# Reading a minibinder interface, one mutation at a time

The target is an EVE domain-containing protein from Ruminococcus.

Target sequence: MNYFNVGVKFGGTDDMWHLFSEKNCWFMGYHENEKPVLDQQAEKVRVGDIFIAKAYGNTAQSNYYVRAIGIVKSLEKPMDIPEKYKDRKGFSVIWIKYFDELIPLSASEYERGGAYTYTIHIEKNEKFIAKINEMMKYDYQGEVYI

Starting minibinder sequence: RSAKLFPIFSEVVKNAFSKATPKKLRRAFKFYQKLVFKRENPTEEEKEEVREKIKEKIEKLLKEN

A model of the two together, with the target as the first chain:
Amino acid sequence: MNYFNVGVKFGGTDDMWHLFSEKNCWFMGYHENEKPVLDQQAEKVRVGDIFIAKAYGNTAQSNYYVRAIGIVKSLEKPMDIPEKYKDRKGFSVIWIKYFDELIPLSASEYERGGAYTYTIHIEKNEKFIAKINEMMKYDYQGEVYI
Amino acid sequence: RSAKLFPIFSEVVKNAFSKATPKKLRRAFKFYQKLVFKRENPTEEEKEEVREKIKEKIEKLLKEN
């Protein structure tokens, strides 16, 4: 089982989260073969893998924000996505946990730079995976941290 | 590799994808949260207990109209 960081905001301006959550999917904004490094990351995805949907801010932040956690249902996108996105590499995803308020995670503590800022990248930081799994145990519906 | 229980939930849910709606799977996740709330460093027996209880919950949810 692998964890992947996935982006939900194309080009920093086109927020896809509403579509992804409504249609239970994720896909990249790039066309097939446009970004081979991202294609190689997507090729690692298996059914049952975990997607960590990140949130973008409009300003520089010392924090990393998680929008949602999902489970990969299928290696194919759902049939009912808009036509203009049907040629994008993507997956069917069950988004099982949403964050109504974004929980700030220290970017420096969790090493959230480099490839983890990309559209899709496999998560290998064990400390961050442990934090994500801990967040899955509890309902973070407020400002309370335990 | 420590005693994380969420991978067990994901593994069990994977077998129900063809039958369960996203809403039912999120309900199963809420049950999972209650089940594992105070479990730290679970034994292999506790992991198997969690697996079986999640399977039972999903089966119950699939029978609801």
């Amino acid at each position: 089982m692998n964890y992947f960081n996935v982006g939900v905001k194309f080009g920093g301006t086109d927020d896809m989260w509403h579509l992804f959550s409504e249609k239970n999917c994720w896909f990249m904004g790039y066309h097939e073969n446009e970004k081979p490094v991202l294609d190689q990351q997507a090729e690692k995805v298996r059914v049952g893998d975990i997607f960590i949907a990140k949130a973008y801010g409009n300003t520089a932040q010392s924090n990393y924000y998680v929008r949602a956690i999902g489970i990969v249902k299928s290696l194919e996108k759902p049939m009912d996505i808009p036509e203009k996105y049907k040629d994008r590499k993507g997956f069917s995803v069950i988004w099982i946990k949403y964050f109504d308020e974004l929980i700030p995670l220290s970017a420096s503590e969790y090493e959230r730079g480099g490839a983890y800022t990309y559209t899709i990248h496999i998560e290998k930081n064990e400390k961050f995976i442990a934090k994500i799994n801990e967040m899955m145990k509890y309902d973070y519906q407020g400002e309370v941290y335990i | 590799r420590s005693a994380k229980l969420f991978p067990i939930f994901s593994e069990v849910v994977k077998n129900a994808f063809s039958k369960a709606t996203p809403k039912k799977l999120r309900r199963a996740f809420k049950f999972y949260q209650k089940l594992v709330f105070k479990r730290e460093n679970p034994t292999e027996e506790e992991k198997e207990e969690v697996r079986e209880k999640i399977k039972e919950k999903i089966e119950k949810l699939l029978k609801e109209n």

All structures and binding effects here are predictions, computed from modelled interfaces rather than measured.

## 1. F29Q

The starting design is our first template, the best design so far, against which a mutant is judged. Its F29, in helix 2, rests against target I96, K97 and M136. With glutamine there, predicted binding drops, and the template stays.

The mutant has no reliable pose from which to read new contacts. A polar amide is probably a poor substitute for a ring on this largely greasy patch.

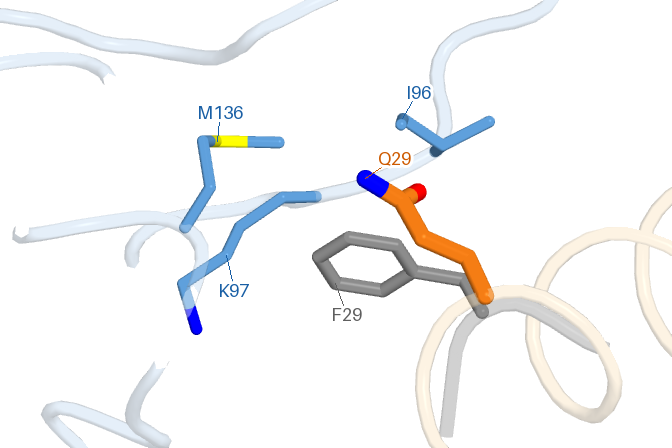
F29Q laid onto the template's pose near target I96, K97 and M136, with the old side chain gray, the new one orange and target residues blue. In every panel, a dashed line is a polar contact in that particular model; the discussion ignores those that don't recur across predictions.

## 2. F29R

Arginine now replaces the same ring over target I96, K97 and M136. The complex is predicted to hold together less tightly than the template's, so F29 stays.

Again the pose is uncertain. A positive charge near target K97 may hurt, but the simplest explanation for both substitutions is lost hydrophobic packing.

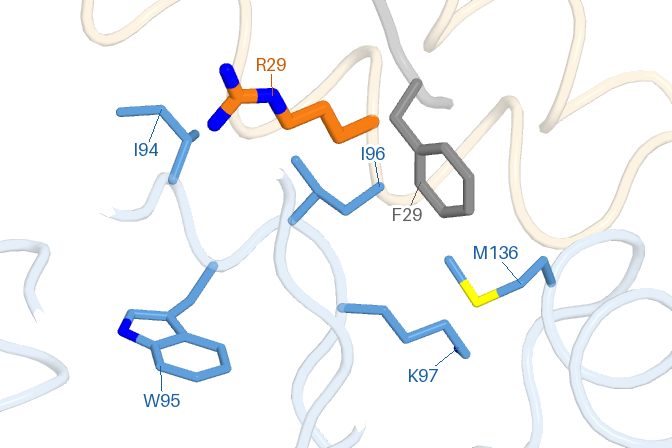
F29R overlaid on the template's pose, with target I94, W95, I96, K97 and M136.

## 3. F9R

Binder F9, in helix 1, lies against I71 on a target strand. Predicted binding by F9R trails the template's, and the mutation is dropped.

This mutant cannot be placed with confidence either. Presumably the nonpolar isoleucine offers a charged group nothing in return for shedding water.

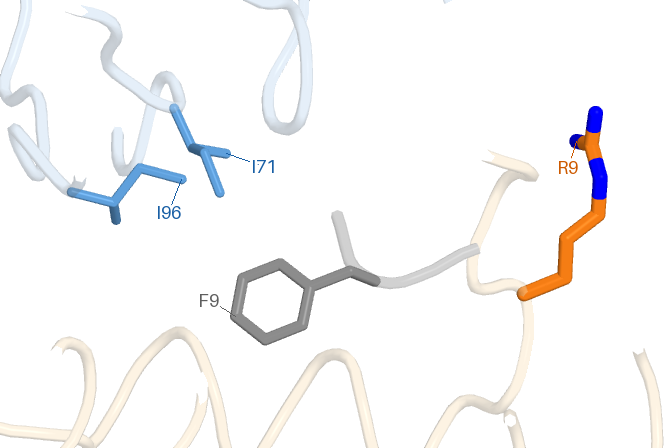
F9R overlaid on the template's pose, beside target I71 and I96.

## 4. P22L

Binder P22 sits at the start of helix 2, touching target N24 and I94. P22L is predicted to lower affinity, so proline remains.

With no dependable pose, the reason is a guess. Proline suits the first turn of a helix, and its rigid ring may set a local shape that leucine cannot hold.

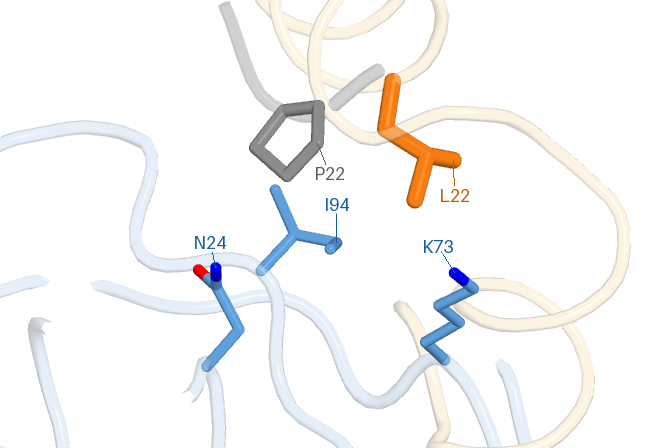
P22L overlaid on the template's pose, near target N24, K73 and I94.

## 5. F17L

In helix 1, binder F17 spreads across target V47, I71, V72 and K73. With leucine there, predicted binding rises sharply, and F17L becomes the template.

L17 packs against only I71, but its backbone now hydrogen-bonds to target K73, as does that of binder A20. Binder L25 reaches target I96, and binder R26 bonds to the backbone of target W95. Meanwhile, binder F9 and K14 let go of target I71 and V47, respectively. The smaller side chain seems to let both helices settle into a better fit.

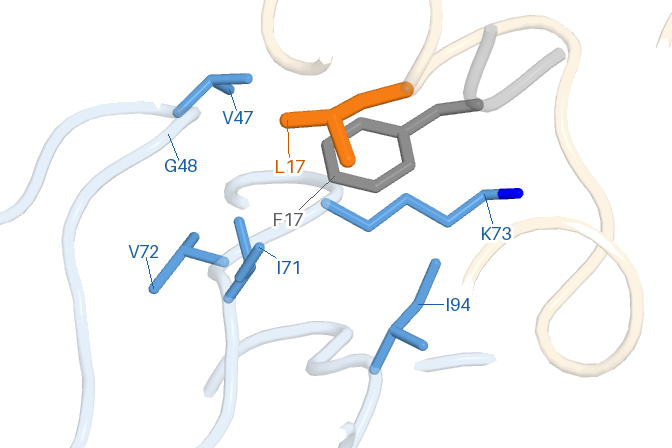
F17L among target V47, G48, I71, V72, K73 and I94.

## 6. R1S

R1, at the binder's N-terminus, has no lasting contact with the target. The R1S complex is predicted to be far tighter than the template's, so R1S is carried forward with F17L.

S1 hydrogen-bonds to target E134. The backbones of binder S2 and A3 also bond to E134, and that of A3 to target N133. Arginine might look like the natural partner for glutamate, but a small serine apparently lets the whole terminus lie against this target helix.

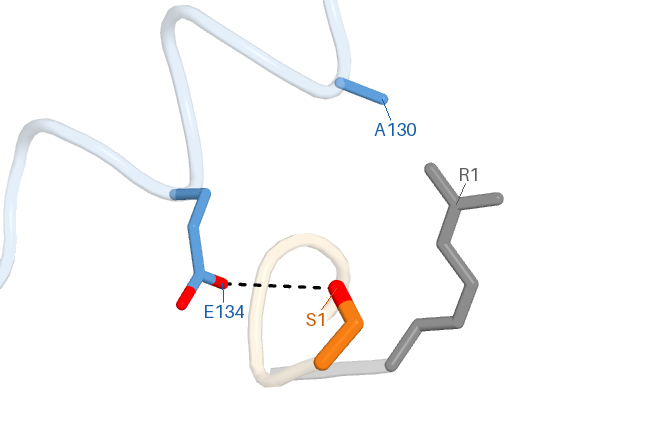
R1S beside target A130 and E134.

## 7. A3N

Binder A3, early in helix 1, nestles against target A130 while its backbone bonds to target N133 and E134. Modelled binding by A3N falls short of the template's, and alanine stays.

N3 only grazes N133 and E134. The S1 bond and the S2 backbone bond from the binder to E134 disappear, and binder Q33 leaves target K137. Asparagine is probably too large for so close an approach.

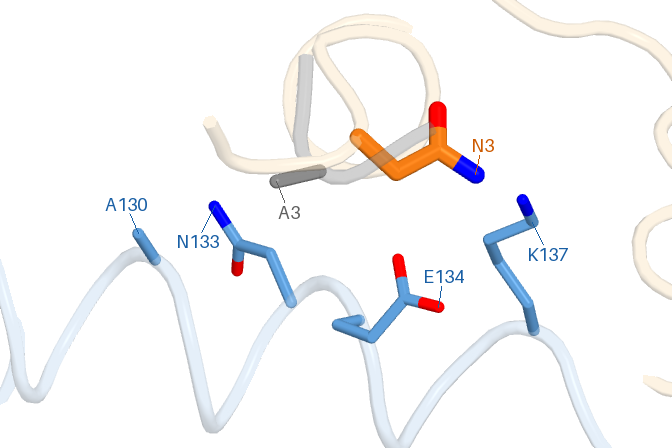
A3N with target A130, N133, E134 and K137.

## 8. V36W

Late in helix 2, binder V36 just brushes target K137. V36W is predicted to lower affinity greatly and is set aside.

The tryptophan finds no stable partner. Binder F6 gains target I69 and I71, and binder F9 regains I71, but binder S1 and S2 lose their bonds to target E134. Such distant changes suggest that the bulky ring shifts the whole binder at the expense of its N-terminus.

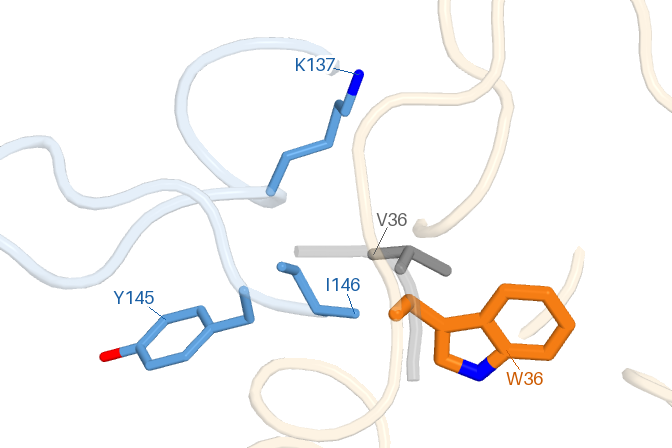
V36W near target K137, Y145 and I146.

## 9. P7K

Binder P7, in helix 1, leans on target N133. Given lysine here, computed binding drops steeply, and the template keeps proline.

K7 makes only glancing contact with target M1. Although binder R26 picks up target I96, binder S1 and S2 come away from target E134. The compact proline may help position the start of the helix in a way that a long, flexible lysine cannot.

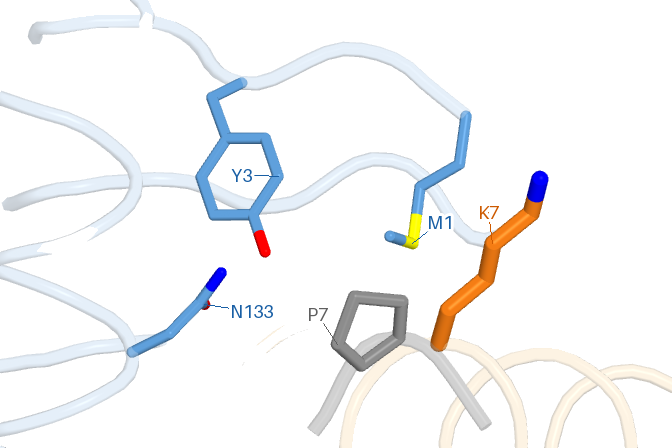
P7K with target M1, Y3 and N133.

## 10. A3M

Methionine replaces binder A3, which touches target A130 and makes backbone bonds to target N133 and E134. The modelled complex is much looser than the template's, so A3 is retained.

M3 still touches A130, but those backbone bonds vanish, along with the bonds from binder S1 and S2 to E134. Since polar and hydrophobic replacements both lose ground, size is the likely problem.

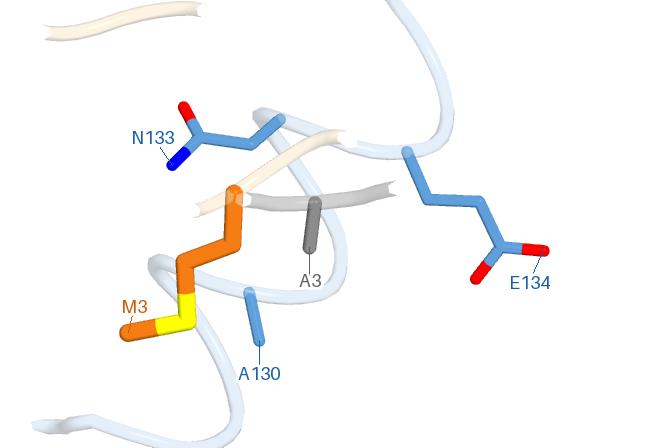
A3M beside target A130, N133 and E134.

## 11. T21K

Binder T21, in the loop between the helices, skims target I94. Predicted binding by T21K lags behind the template's, and threonine stays.

K21 has no consistent target contact, and binder L25 slips off target I96. Threonine often caps the start of a helix, so losing it may unsettle helix 2.

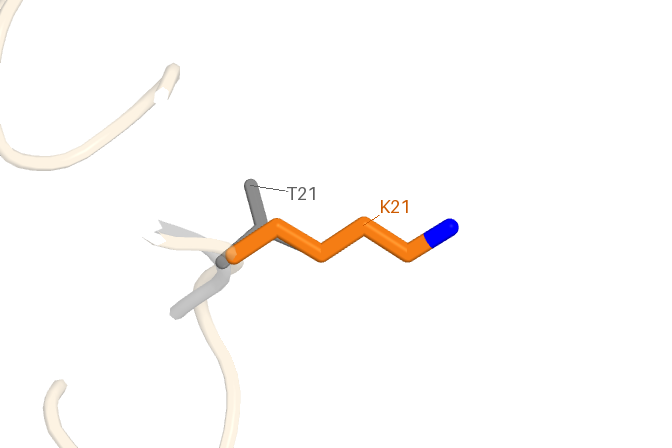
T21K, with no target residue close enough to draw.

## 12. L25F

In helix 2, binder L25 fits against target I94 and I96. L25F comes out as strongly affinity-lowering in the predictions and is not kept.

F25 holds on to I94 alone. Farther away, binder S2 loses its bonds to target E134, and binder A3 leaves target A130. The broad, rigid ring probably fits this spot poorly and tilts the binder.

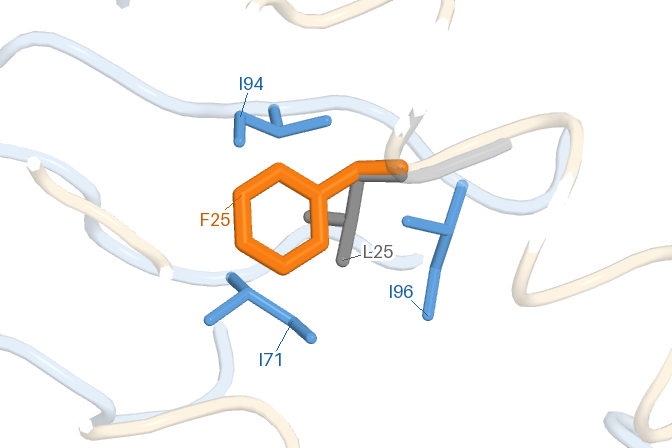
L25F with target I71, I94 and I96.

## 13. F37W

Binder F37, near the end of helix 2, lightly touches target K137. With tryptophan in its place, predicted binding stays about level, and the template is unchanged.

W37 packs against target Y138 without a clear benefit. This position seems to lie at the rim of the interface, with room for either ring.

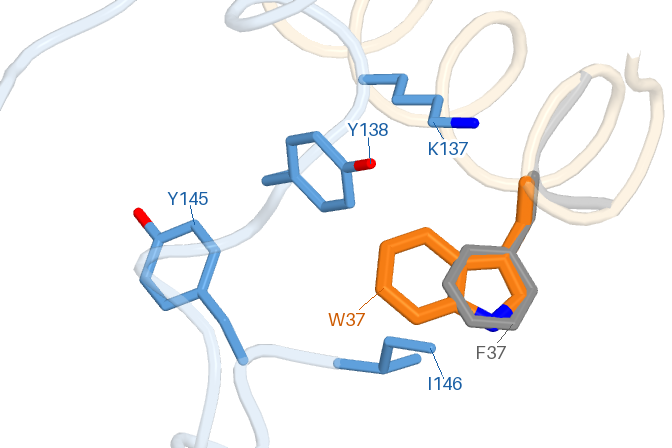
F37W near target K137, Y138, Y145 and I146.

## 14. S10W

Midway along helix 1, binder S10 contacts target M1. The S10W mutant is expected to bind far less tightly than the template and is discarded.

W10 touches target M1 and G48 and hydrogen-bonds to the G48 backbone, while binder A3 adds packing with target N133 and E134. Yet binder S1 and S2 lose their bonds to E134. Making room for the indole appears to cost more at the terminus than it earns locally.

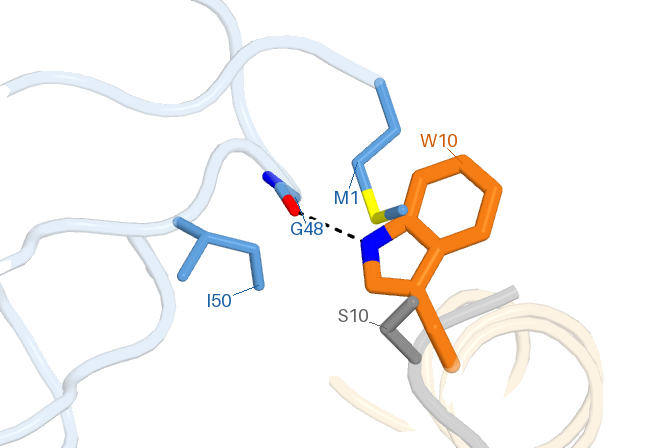
S10W with target M1, G48 and I50.

## 15. K14E

In the current template, helix 1 residue K14 lies against target G48. Computed binding by K14E trails the template's, so lysine stays.

E14 still touches G48, while binder Q33 loses its packing with target K137. The charge reversal may matter, but the contacts do not clearly explain the result.

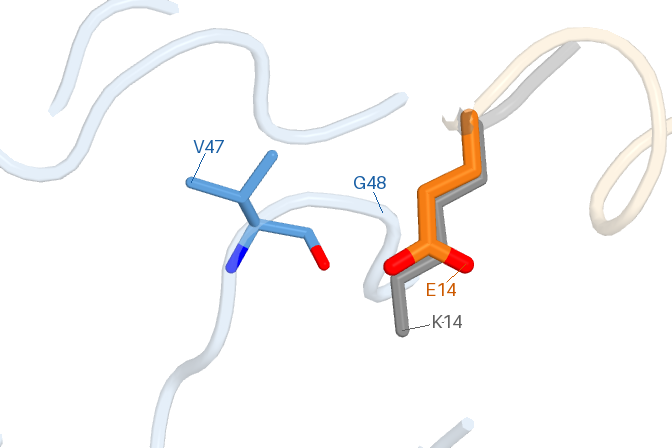
K14E beside target V47 and G48.

## 16. S10V

This mutant puts valine in place of binder S10, next to target M1. S10V is predicted to enhance affinity, and it joins F17L and R1S in the template.

V10 keeps M1 and reaches target I50, and binder P7 now touches M1 too. Valine likely fills a small hydrophobic gap that serine leaves open and tryptophan overfills.

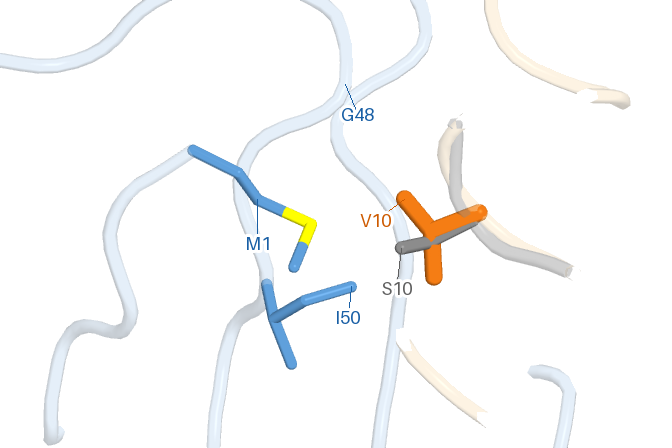
S10V with target M1, G48 and I50.

## 17. A20I

Binder A20, in the connecting loop, hydrogen-bonds through its backbone to target K73. With isoleucine there, modelled binding holds roughly steady, and the template keeps alanine.

I20 makes the same bond. Because the main chain supplies the contact, the side chain probably matters little.

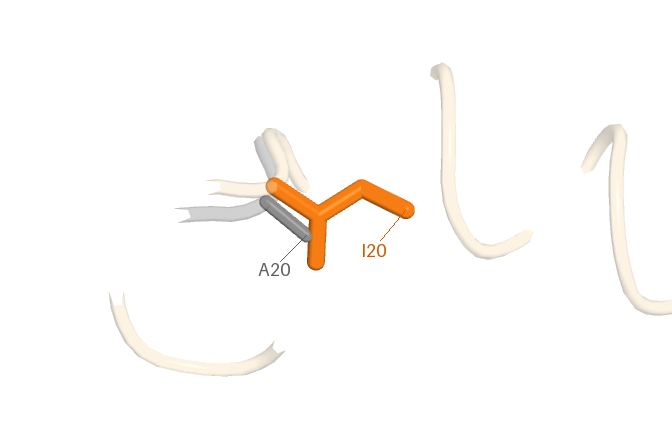
A20I, with no target residue near enough to be shown.

## 18. K30T

Binder K30, in helix 2, forms a salt bridge with target D139. The K30T mutant is predicted to bind about as tightly as the template and is not carried forward.

T30 loses the bridge and has no regular contact to replace it. Exposed ion pairs often contribute little because water competes for both charges, which may be the case here.

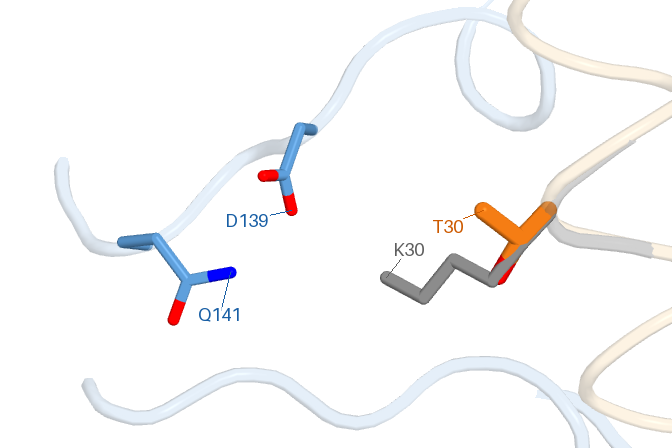
K30T near target D139 and Q141.

## 19. E40D

In the loop after helix 2, binder E40 pairs with target K137 but also sits near the like-charged target E134. Predicted binding by E40D resembles the template's, so glutamate stays.

The shorter D40 makes no persistent target contact. Losing an attraction and a repulsion together may roughly cancel out.

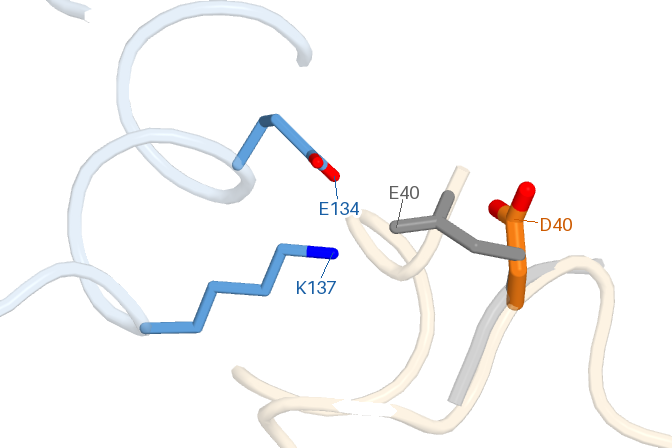
E40D with target E134 and K137.

## What this target wants from a binder

The best design in the series combines R1S, S10V and F17L. It has a confidently modelled interface and is predicted to bind far better than the starting design.

Final sequence: SSAKLFPIFVEVVKNALSKATPKKLRRAFKFYQKLVFKRENPTEEEKEEVREKIKEKIEKLLKEN

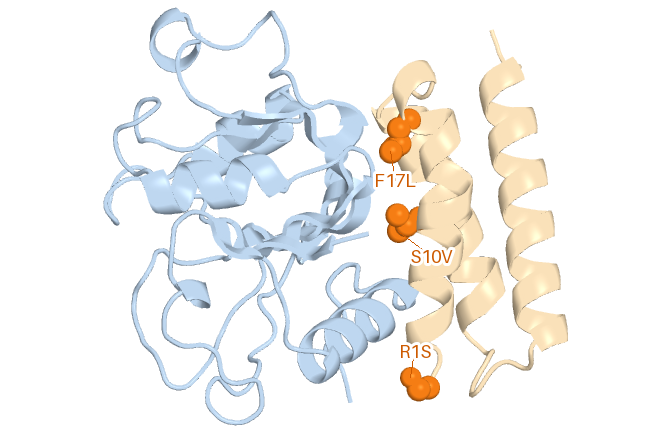
The whole final complex, with the target pale blue, the binder pale orange and the side chains changed by R1S, S10V and F17L as orange spheres.

The predictions favor a hydrophobic face over target I50, I71, I94, I96 and M136, supplied by binder F6, V10, L17, P22, L25 and F29. Size matters throughout. Valine beats serine and tryptophan at position 10, and leucine beats phenylalanine at 17 and 25. Position 29 prefers its ring to glutamine or arginine. The case for F6 rests on contacts alone, since it is never mutated.

They also favor hydrogen bonds around that face. Small residues at binder positions 1 and 3 appear to let the N-terminus bond to target N133 and E134, and every large predicted loss after R1S comes with broken bonds there. Elsewhere, the backbones of binder L17 and A20 engage target K73, while the polar side chains of binder R26 and Q33 reach the target's backbone.

The models argue against bulky side chains at binder positions 3, 10 and 36, even where they add contacts. They also prefer binder P7, F9, K14, T21 and P22 to the one alternative tried at each. Binder positions 20, 30, 37 and 40 tolerate the substitutions tested, so they look like the places with the most freedom.